# Mutations in an antibody Fv directed at a RelE/ParE family toxin

The target was a type II toxin-antitoxin system RelE/ParE family toxin from Methanosarcinales.

Target sequence: MSFDVLVLPELFDRIPSELKQHIKSAIKELNDPFPGSGGNKKEIKGAGKVSYRLRVGNFRIFYNVDKDEKKVYVFDILTAEQAHKKYGRL

Starting Fv, numbered sequentially along each chain: VH: EVQLVESGGGLVQPGGSLRLSCAASGFTFSDYWMNWVRQAPGKGLEWVGQIRYWLNDYTTHYAESVKGRFTISRDDSKNSLYLQMNSLKTEDTAVYYCARGYFGLTISIDYWGQGTTVTVSS VL: DIVMTQTPLSLSVTPGQPASISCKSSQSVLFKDRGNALNWVLQKPGQSPQRLIYEASNRDSGVPDRFSGSGSGTDFTLKISRVEAEDVGVYYCMQSLRLPTFGQGTKLEIK

Computed backbone of the complex, before any changes:
Amino acid sequence: MSFDVLVLPELFDRIPSELKQHIKSAIKELNDPFPGSGGNKKEIKGAGKVSYRLRVGNFRIFYNVDKDEKKVYVFDILTAEQAHKKYGRL
Amino acid sequence: EVQLVESGGGLVQPGGSLRLSCAASGFTFSDYWMNWVRQAPGKGLEWVGQIRYWLNDYTTHYAESVKGRFTISRDDSKNSLYLQMNSLKTEDTAVYYCARGYFGLTISIDYWGQGTTVTVSS
Amino acid sequence: DIVMTQTPLSLSVTPGQPASISCKSSQSVLFKDRGNALNWVLQKPGQSPQRLIYEASNRDSGVPDRFSGSGSGTDFTLKISRVEAEDVGVYYCMQSLRLPTFGQGTKLEIK
Repeated sequence: MSFDVLVLPELFDRIPSELKQHIKSAIKELNDPFPGSGGNKKEIKGAGKVSYRLRVGNFRIFYNVDKDEKKVYVFDILTAEQAHKKYGRL
Repeated sequence: EVQLVESGGGLVQPGGSLRLSCAASGFTFSDYWMNWVRQAPGKGLEWVGQIRYWLNDYTTHYAESVKGRFTISRDDSKNSLYLQMNSLKTEDTAVYYCARGYFGLTISIDYWGQGTTVTVSS
Repeated sequence: DIVMTQTPLSLSVTPGQPASISCKSSQSVLFKDRGNALNWVLQKPGQSPQRLIYEASNRDSGVPDRFSGSGSGTDFTLKISRVEAEDVGVYYCMQSLRLPTFGQGTKLEIK
């Protein structure tokens, strides 16, 4: 049973139009939100609450998972540089 | 700036069919869940159904009162939402609203159209 | 389905006086770690519904600060500190944690 992926629409508006479809396609894979062998999905430890990061080229997509509701909440979409400045080391 | 304009309402006999449309503008339609909500004359609001977006494979959900009779669809290339209503009953008589859904911390419905009236009578 | 129950169903208020509307849900509408999926919607006479409050306590843009929402879990309240003539209409609470459901509505009138 797959997860519903929820993205605050304003986050899509910040992505360059030529990359938008690529980023959207990658976000669709969060219907299976947990890390696997590939390393593109990673749990972010030490942040207080459990968060995850999906790596898509130079972009980092940050999300939370609600297992009970089968929902994934994407709360930030940033370049690697922006993510480092905003969240520090990942 | 967000606009939702419903159309296709009218008078229909019980057992008949009707298709409603909602034209959306002023926002990226494909990034939002969409809802139909109705209001019978002199009554309150009743949620009818929802269609989700591309991230959720356009899955649909319906109130029990309409399940099996109503079908929600969308065409993101035309910024349009649809409601196909079959096997209509007199209790389906209502103003039908197109309503935009989104989420922040939680899920919500944030914008509503003007509505289109459906009358089901013999 | 989550049942939403509003009280009272009708209010008649002198201008300048406060008003209070209660909304109770049959199940908690609190997202763990995210907030309450509870909304207040106003339908003015002859108009379409419009959202007033989201996440239990956040006013939409353009909503006067005399409106305030409070509560958590299953018990919610909408307060109008000083009712004005333009506040007339029907107020609905709506949960959006699951498939949306509405309260019965509370009709606010000026006497």

All structures and binding effects described here were computed rather than measured.

## VH Phe103→Asn

VH Phe103, in CDR-H3, rested against target Leu6, Val7, Leu8 and Tyr73. With Asn in its place, predicted binding appeared diminished, and the starting Fv remained the working design. The mutant could not be placed reliably, but a small polar amide probably suited this hydrophobic surface poorly.

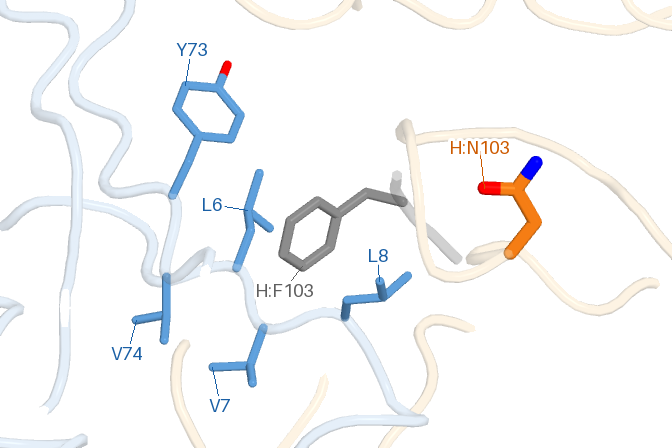
VH Phe103→Asn, overlaid on the earlier pose near target Leu6, Val7, Leu8 and Tyr73, with the old side chain gray, the new one orange and target residues blue. Only one of the repeated predictions is pictured each time, with dashes for its possible hydrogen bonds; the text follows the consensus of the predictions, so the two can differ.

## VH Trp54→Phe

VH Trp54, in CDR-H2, touched target Phe12 and Lys24, and its backbone hydrogen-bonded to target Lys28. Predicted binding after the change to Phe was greatly improved, and this mutant became the working design. The new ring lay along target helix residues Lys24, Ser25 and Lys28. VH Leu55 gained contact with target Phe12 and Lys24, and VH Asp31 formed a salt bridge with target Lys20. The smaller ring may have let both loops settle closer.

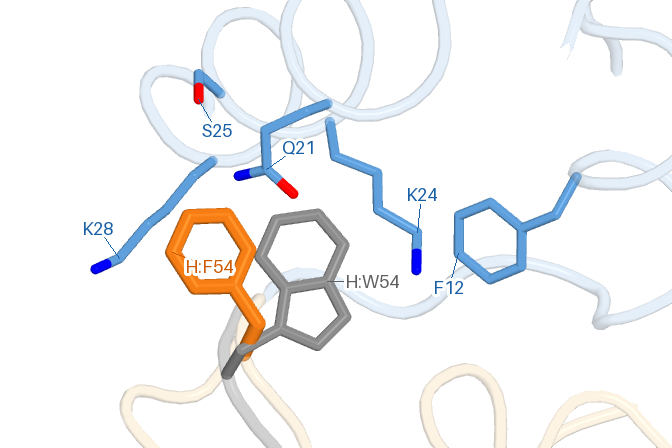
VH Trp54→Phe beside target Phe12, Lys24, Ser25 and Lys28.

## VH Tyr53→Trp

VH Tyr53, in CDR-H2, hydrogen-bonded to the backbone of target Val7. According to the structural model, Trp sharply decreased binding, and it was discarded. The indole touched target Val7, Phe12 and Lys24 but lacked the hydrogen bond, while VH Asp31 and Leu55 lost contact with target Phe12. Its bulk probably displaced these neighbors.

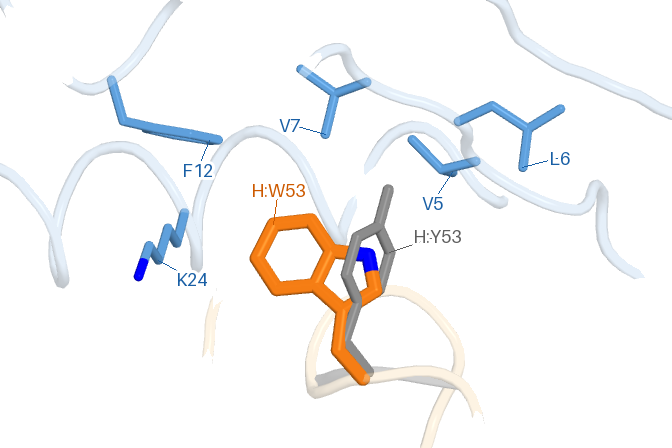
VH Tyr53→Trp beside target Val7, Phe12 and Lys24.

## VH Arg52→Ile

VH Arg52, in CDR-H2, formed a salt bridge with target Asp4 but lay near the like charge of target Lys71. Against the working design, the predicted outcome for Ile was a wash, so Arg stayed. Ile made no lasting contact, and VH Asn56 switched its hydrogen bond from the target's Val5 backbone to Asp4. That switch and relief of repulsion may have offset the lost bridge.

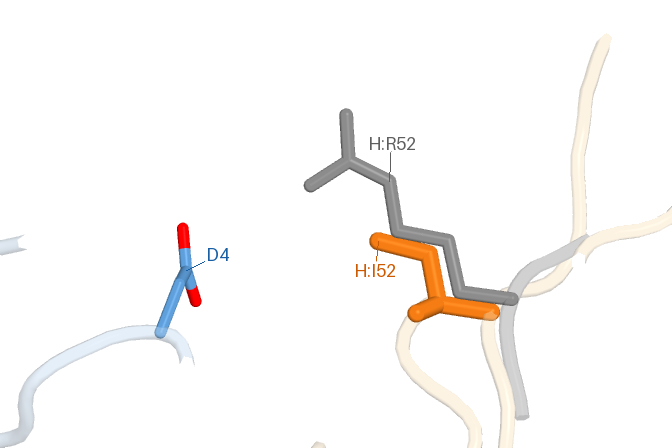
VH Arg52→Ile beside target Asp4.

## VH Asp31→Ser

VH Asp31, in CDR-H1, touched target Phe12 and paired with target Lys20 and Lys24, although target Asp13 was close. In the presence of Ser, predicted binding appeared weaker, and Asp was retained. Ser only grazed target Pro9 and Phe12. Losing the salt bridges probably outweighed a new hydrogen bond between VH Tyr102 and target Glu10.

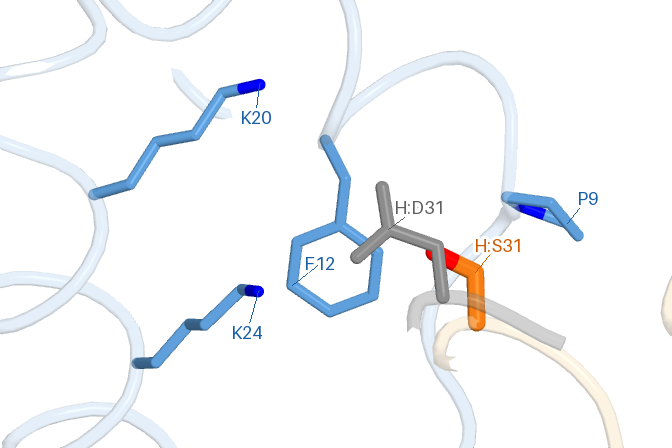
VH Asp31→Ser beside target Pro9, Phe12, Lys20 and Lys24.

## VH Tyr32→Asp

VH Tyr32, in CDR-H1, leaned on target Pro9. Predicted binding after the change to Asp was greatly reduced, and the mutant was set aside. Asp scarcely reached the proline, and the losses elsewhere included the bridge from VH Asp31 to target Lys20. Either the missing ring or the added charge could have been responsible.

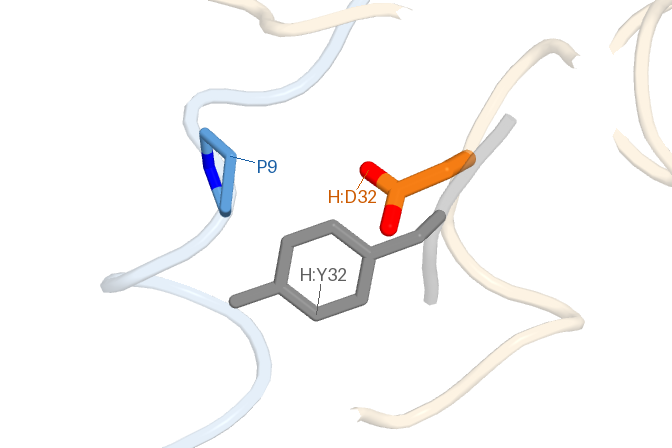
VH Tyr32→Asp beside target Pro9.

## VH Asp57→Tyr

VH Asp57, in CDR-H2, formed a salt bridge with target Lys28. According to the model, Tyr decreased binding severely, so Asp stayed. The ring lay against target Lys28 and Asn31 and hydrogen-bonded to the latter, but VH Leu55 lost contact with target Phe12 and Lys24. The likely cost was a lost charge pair combined with disturbed loop packing.

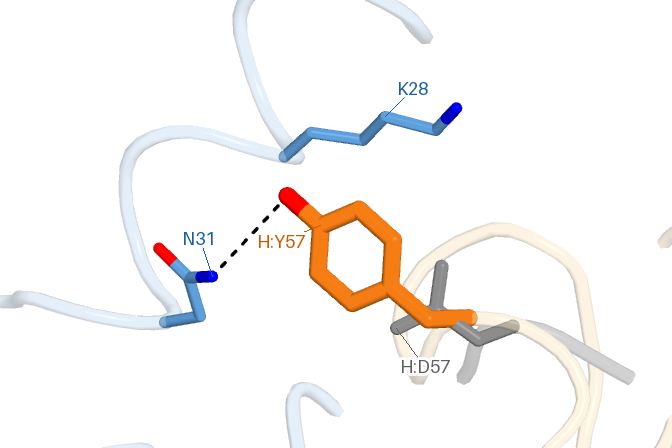
VH Asp57→Tyr beside target Lys28 and Asn31.

## VH Tyr32→Ala

This mutation trimmed VH Tyr32, whose ring lay on target Pro9, to a methyl side chain. The computed outcome was about even with the working design, which kept Tyr. Ala made no persistent contact, so the ring seemed dispensable. The earlier Asp penalty therefore probably arose from placing a negative charge near a target segment bearing Glu10 and Asp13.

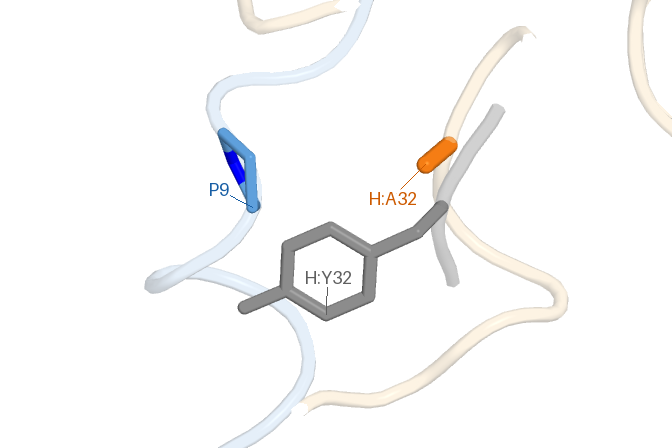
VH Tyr32→Ala beside target Pro9.

## VL Arg34→Tyr

VL Arg34, in CDR-L1, rested on target Tyr73, near the positive target Lys49. In the presence of Tyr, predicted binding appeared essentially unaffected, and Arg was kept. The ring preserved the Tyr73 contact and hydrogen-bonded to target Asn64, while VL Asp33 lost its bridge to target Lys49. These changes may have balanced out.

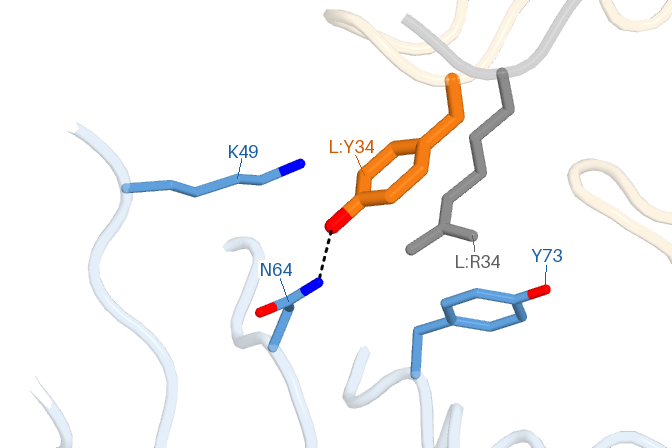
VL Arg34→Tyr beside target Lys49, Asn64 and Tyr73.

## VH Asp31→Leu

Leu replaced VH Asp31, the partner of target Phe12, Lys20 and Lys24. Predicted binding after this mutation was much reduced, and the working design stood. Leu touched only target Pro9. Like Ser, it gave up the salt bridges, and hydrophobic bulk among charged residues may explain why it fared worse still.

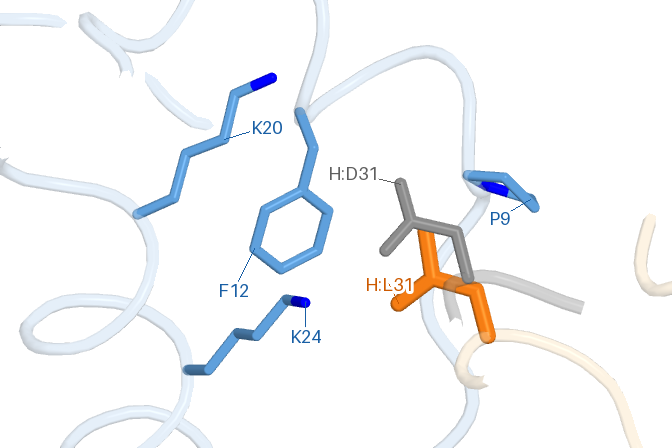
VH Asp31→Leu beside target Pro9, Phe12, Lys20 and Lys24.

## VH Arg52→Lys

Lys replaced VH Arg52, which paired with target Asp4 close to target Lys71. According to the model, the mutation increased binding, and it entered the working design. Lys kept the salt bridge, nestled against Asp4 and avoided the close approach to Lys71. VH Tyr102 also gained a hydrogen bond to target Glu10. Whereas Ile had removed attraction and repulsion together, Lys apparently removed just the repulsion.

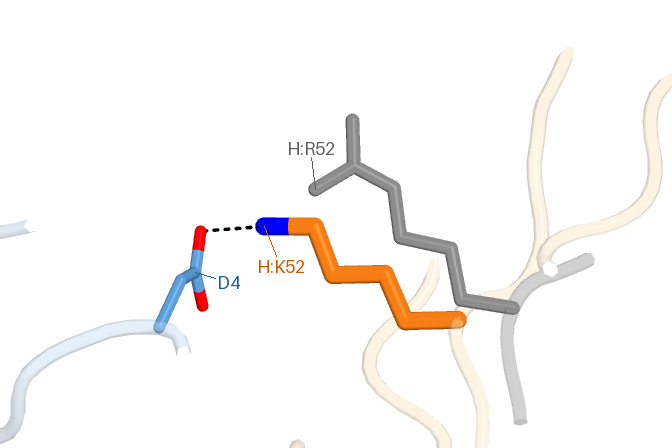
VH Arg52→Lys beside target Asp4.

## VH Lys52→Arg + VH Tyr102→Asn + VL Lys32→Gly

VH Lys52 paired with target Asp4, VH Tyr102 in CDR-H3 touched target Pro9 and hydrogen-bonded to Glu10, and VL Lys32 in CDR-L1 brushed target Asp66. Relative to the working design, the predicted outcome for the triple mutant was a loss, and it was dropped. Arg kept the salt bridge, Asn only skimmed Pro9, and Gly made no stable contact. Both the reversion and the lost tyrosine plausibly contributed, but their shares could not be separated.

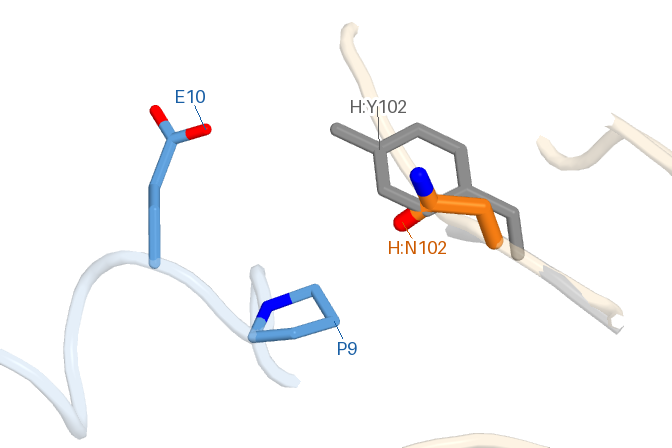
VH Tyr102→Asn beside target Pro9 and Glu10.

## VH Thr28→Asp + VH Asp57→Gln + VH Phe103→Met

VH Thr28, in CDR-H1, grazed target Lys20, VH Asp57 paired with target Lys28, and VH Phe103 now rested on target Leu6. With all three mutations present, predicted binding appeared little changed, and none was adopted. Asp28 still only grazed Lys20, Met kept the Leu6 contact, and Gln traded the salt bridge for a hydrogen bond to target Ser2. New bridges from VL Lys32 and Asp33 to target Asp66 and Lys49, respectively, may have compensated.

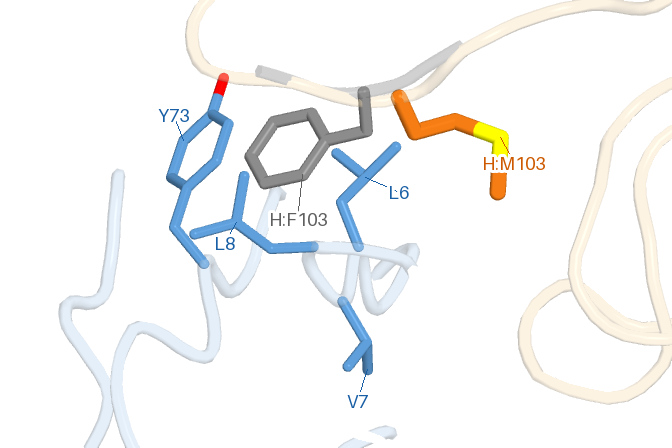
VH Phe103→Met beside target Leu6, Val7, Leu8 and Tyr73.

## VL Arg34→Leu

Leu replaced VL Arg34, which still lay against target Tyr73 near Lys49. Computed binding after the mutation was reduced, so Arg remained. Leu found no steady partner. Since Tyr had been tolerated, this position probably needed reach or a flat group to meet Tyr73, rather than a positive charge.

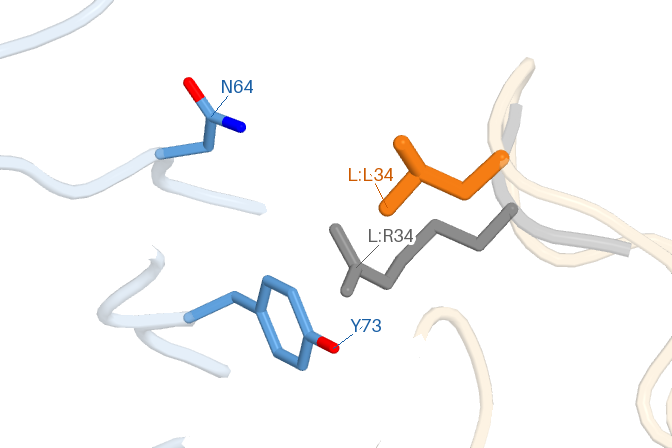
VL Arg34→Leu beside target Asn64 and Tyr73.

## VH Gly101→Ala + VH Phe103→Leu + VL Leu97→Lys

VH Gly101, in CDR-H3, and VL Leu97, in CDR-L3, had no lasting target contacts, while VH Phe103 touched target Leu6. Compared with the working design, the predicted outcome was a gain, and all three mutations were carried forward. Ala made no steady contact, Leu kept the Leu6 contact, and Lys formed a salt bridge with target Glu69. The new charge pair was a plausible cause, although no mutant tested it alone.

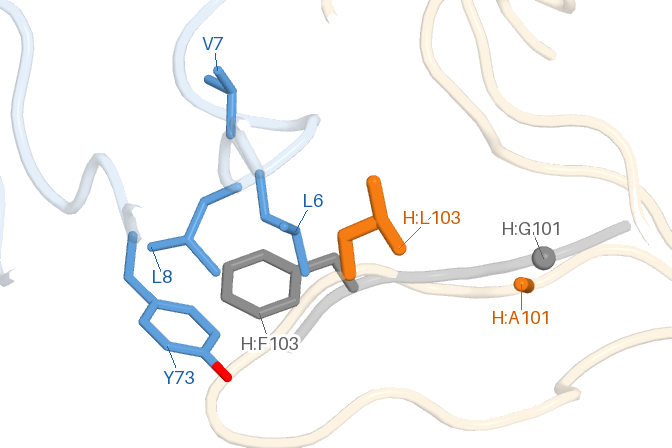
VH Gly101→Ala + VH Phe103→Leu beside target Leu6, Val7, Leu8 and Tyr73.

## VH Arg52→Lys + VH Trp54→Phe + VH Gly101→Ala + VH Phe103→Leu + VL Leu97→Lys

The best design overall carried these five mutations. It was predicted to bind far better than the starting Fv, and its interface was modelled with confidence.

Final sequence: VH: EVQLVESGGGLVQPGGSLRLSCAASGFTFSDYWMNWVRQAPGKGLEWVGQIKYFLNDYTTHYAESVKGRFTISRDDSKNSLYLQMNSLKTEDTAVYYCARAYLGLTISIDYWGQGTTVTVSS VL: DIVMTQTPLSLSVTPGQPASISCKSSQSVLFKDRGNALNWVLQKPGQSPQRLIYEASNRDSGVPDRFSGSGSGTDFTLKISRVEAEDVGVYYCMQSKRLPTFGQGTKLEIK

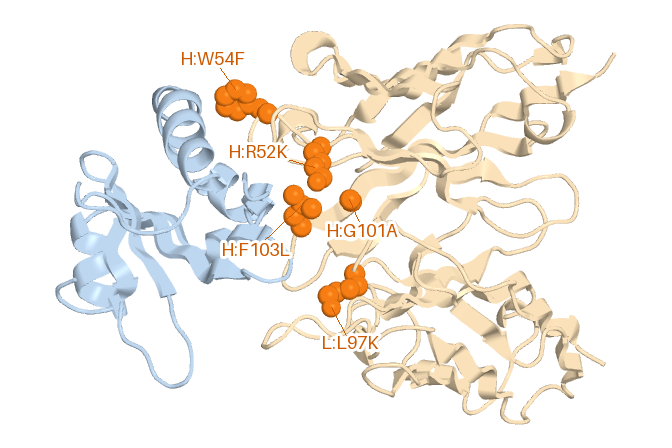
The final complex, with the target pale blue, the Fv pale orange and side chains that differ from the start as orange spheres.

Along the target's lysine-rich helix, the predictions favored acidic partners: VH Asp31 for Lys20 and Lys24 and, less strictly, VH Asp57 for Lys28. Beside them they favored a compact aromatic, VH Phe54, with VH Leu55 supplying hydrophobic contact. On the target strand, they favored VH Lys52 opposite Asp4, backbone hydrogen bonding by VH Tyr53, and a nonpolar residue at VH 103 against Leu6. They also preferred Arg or Tyr at VL 34 to reach target Tyr73 and, tentatively, VL Lys97 joining VL Arg98 at target Glu69.

The predictions disfavored oversized rings at VH 53, 54 and 57, loss of the acid at VH 31, an added acid at VH 32, a small polar residue at VH 103, and a shorter aliphatic side chain at VL 34.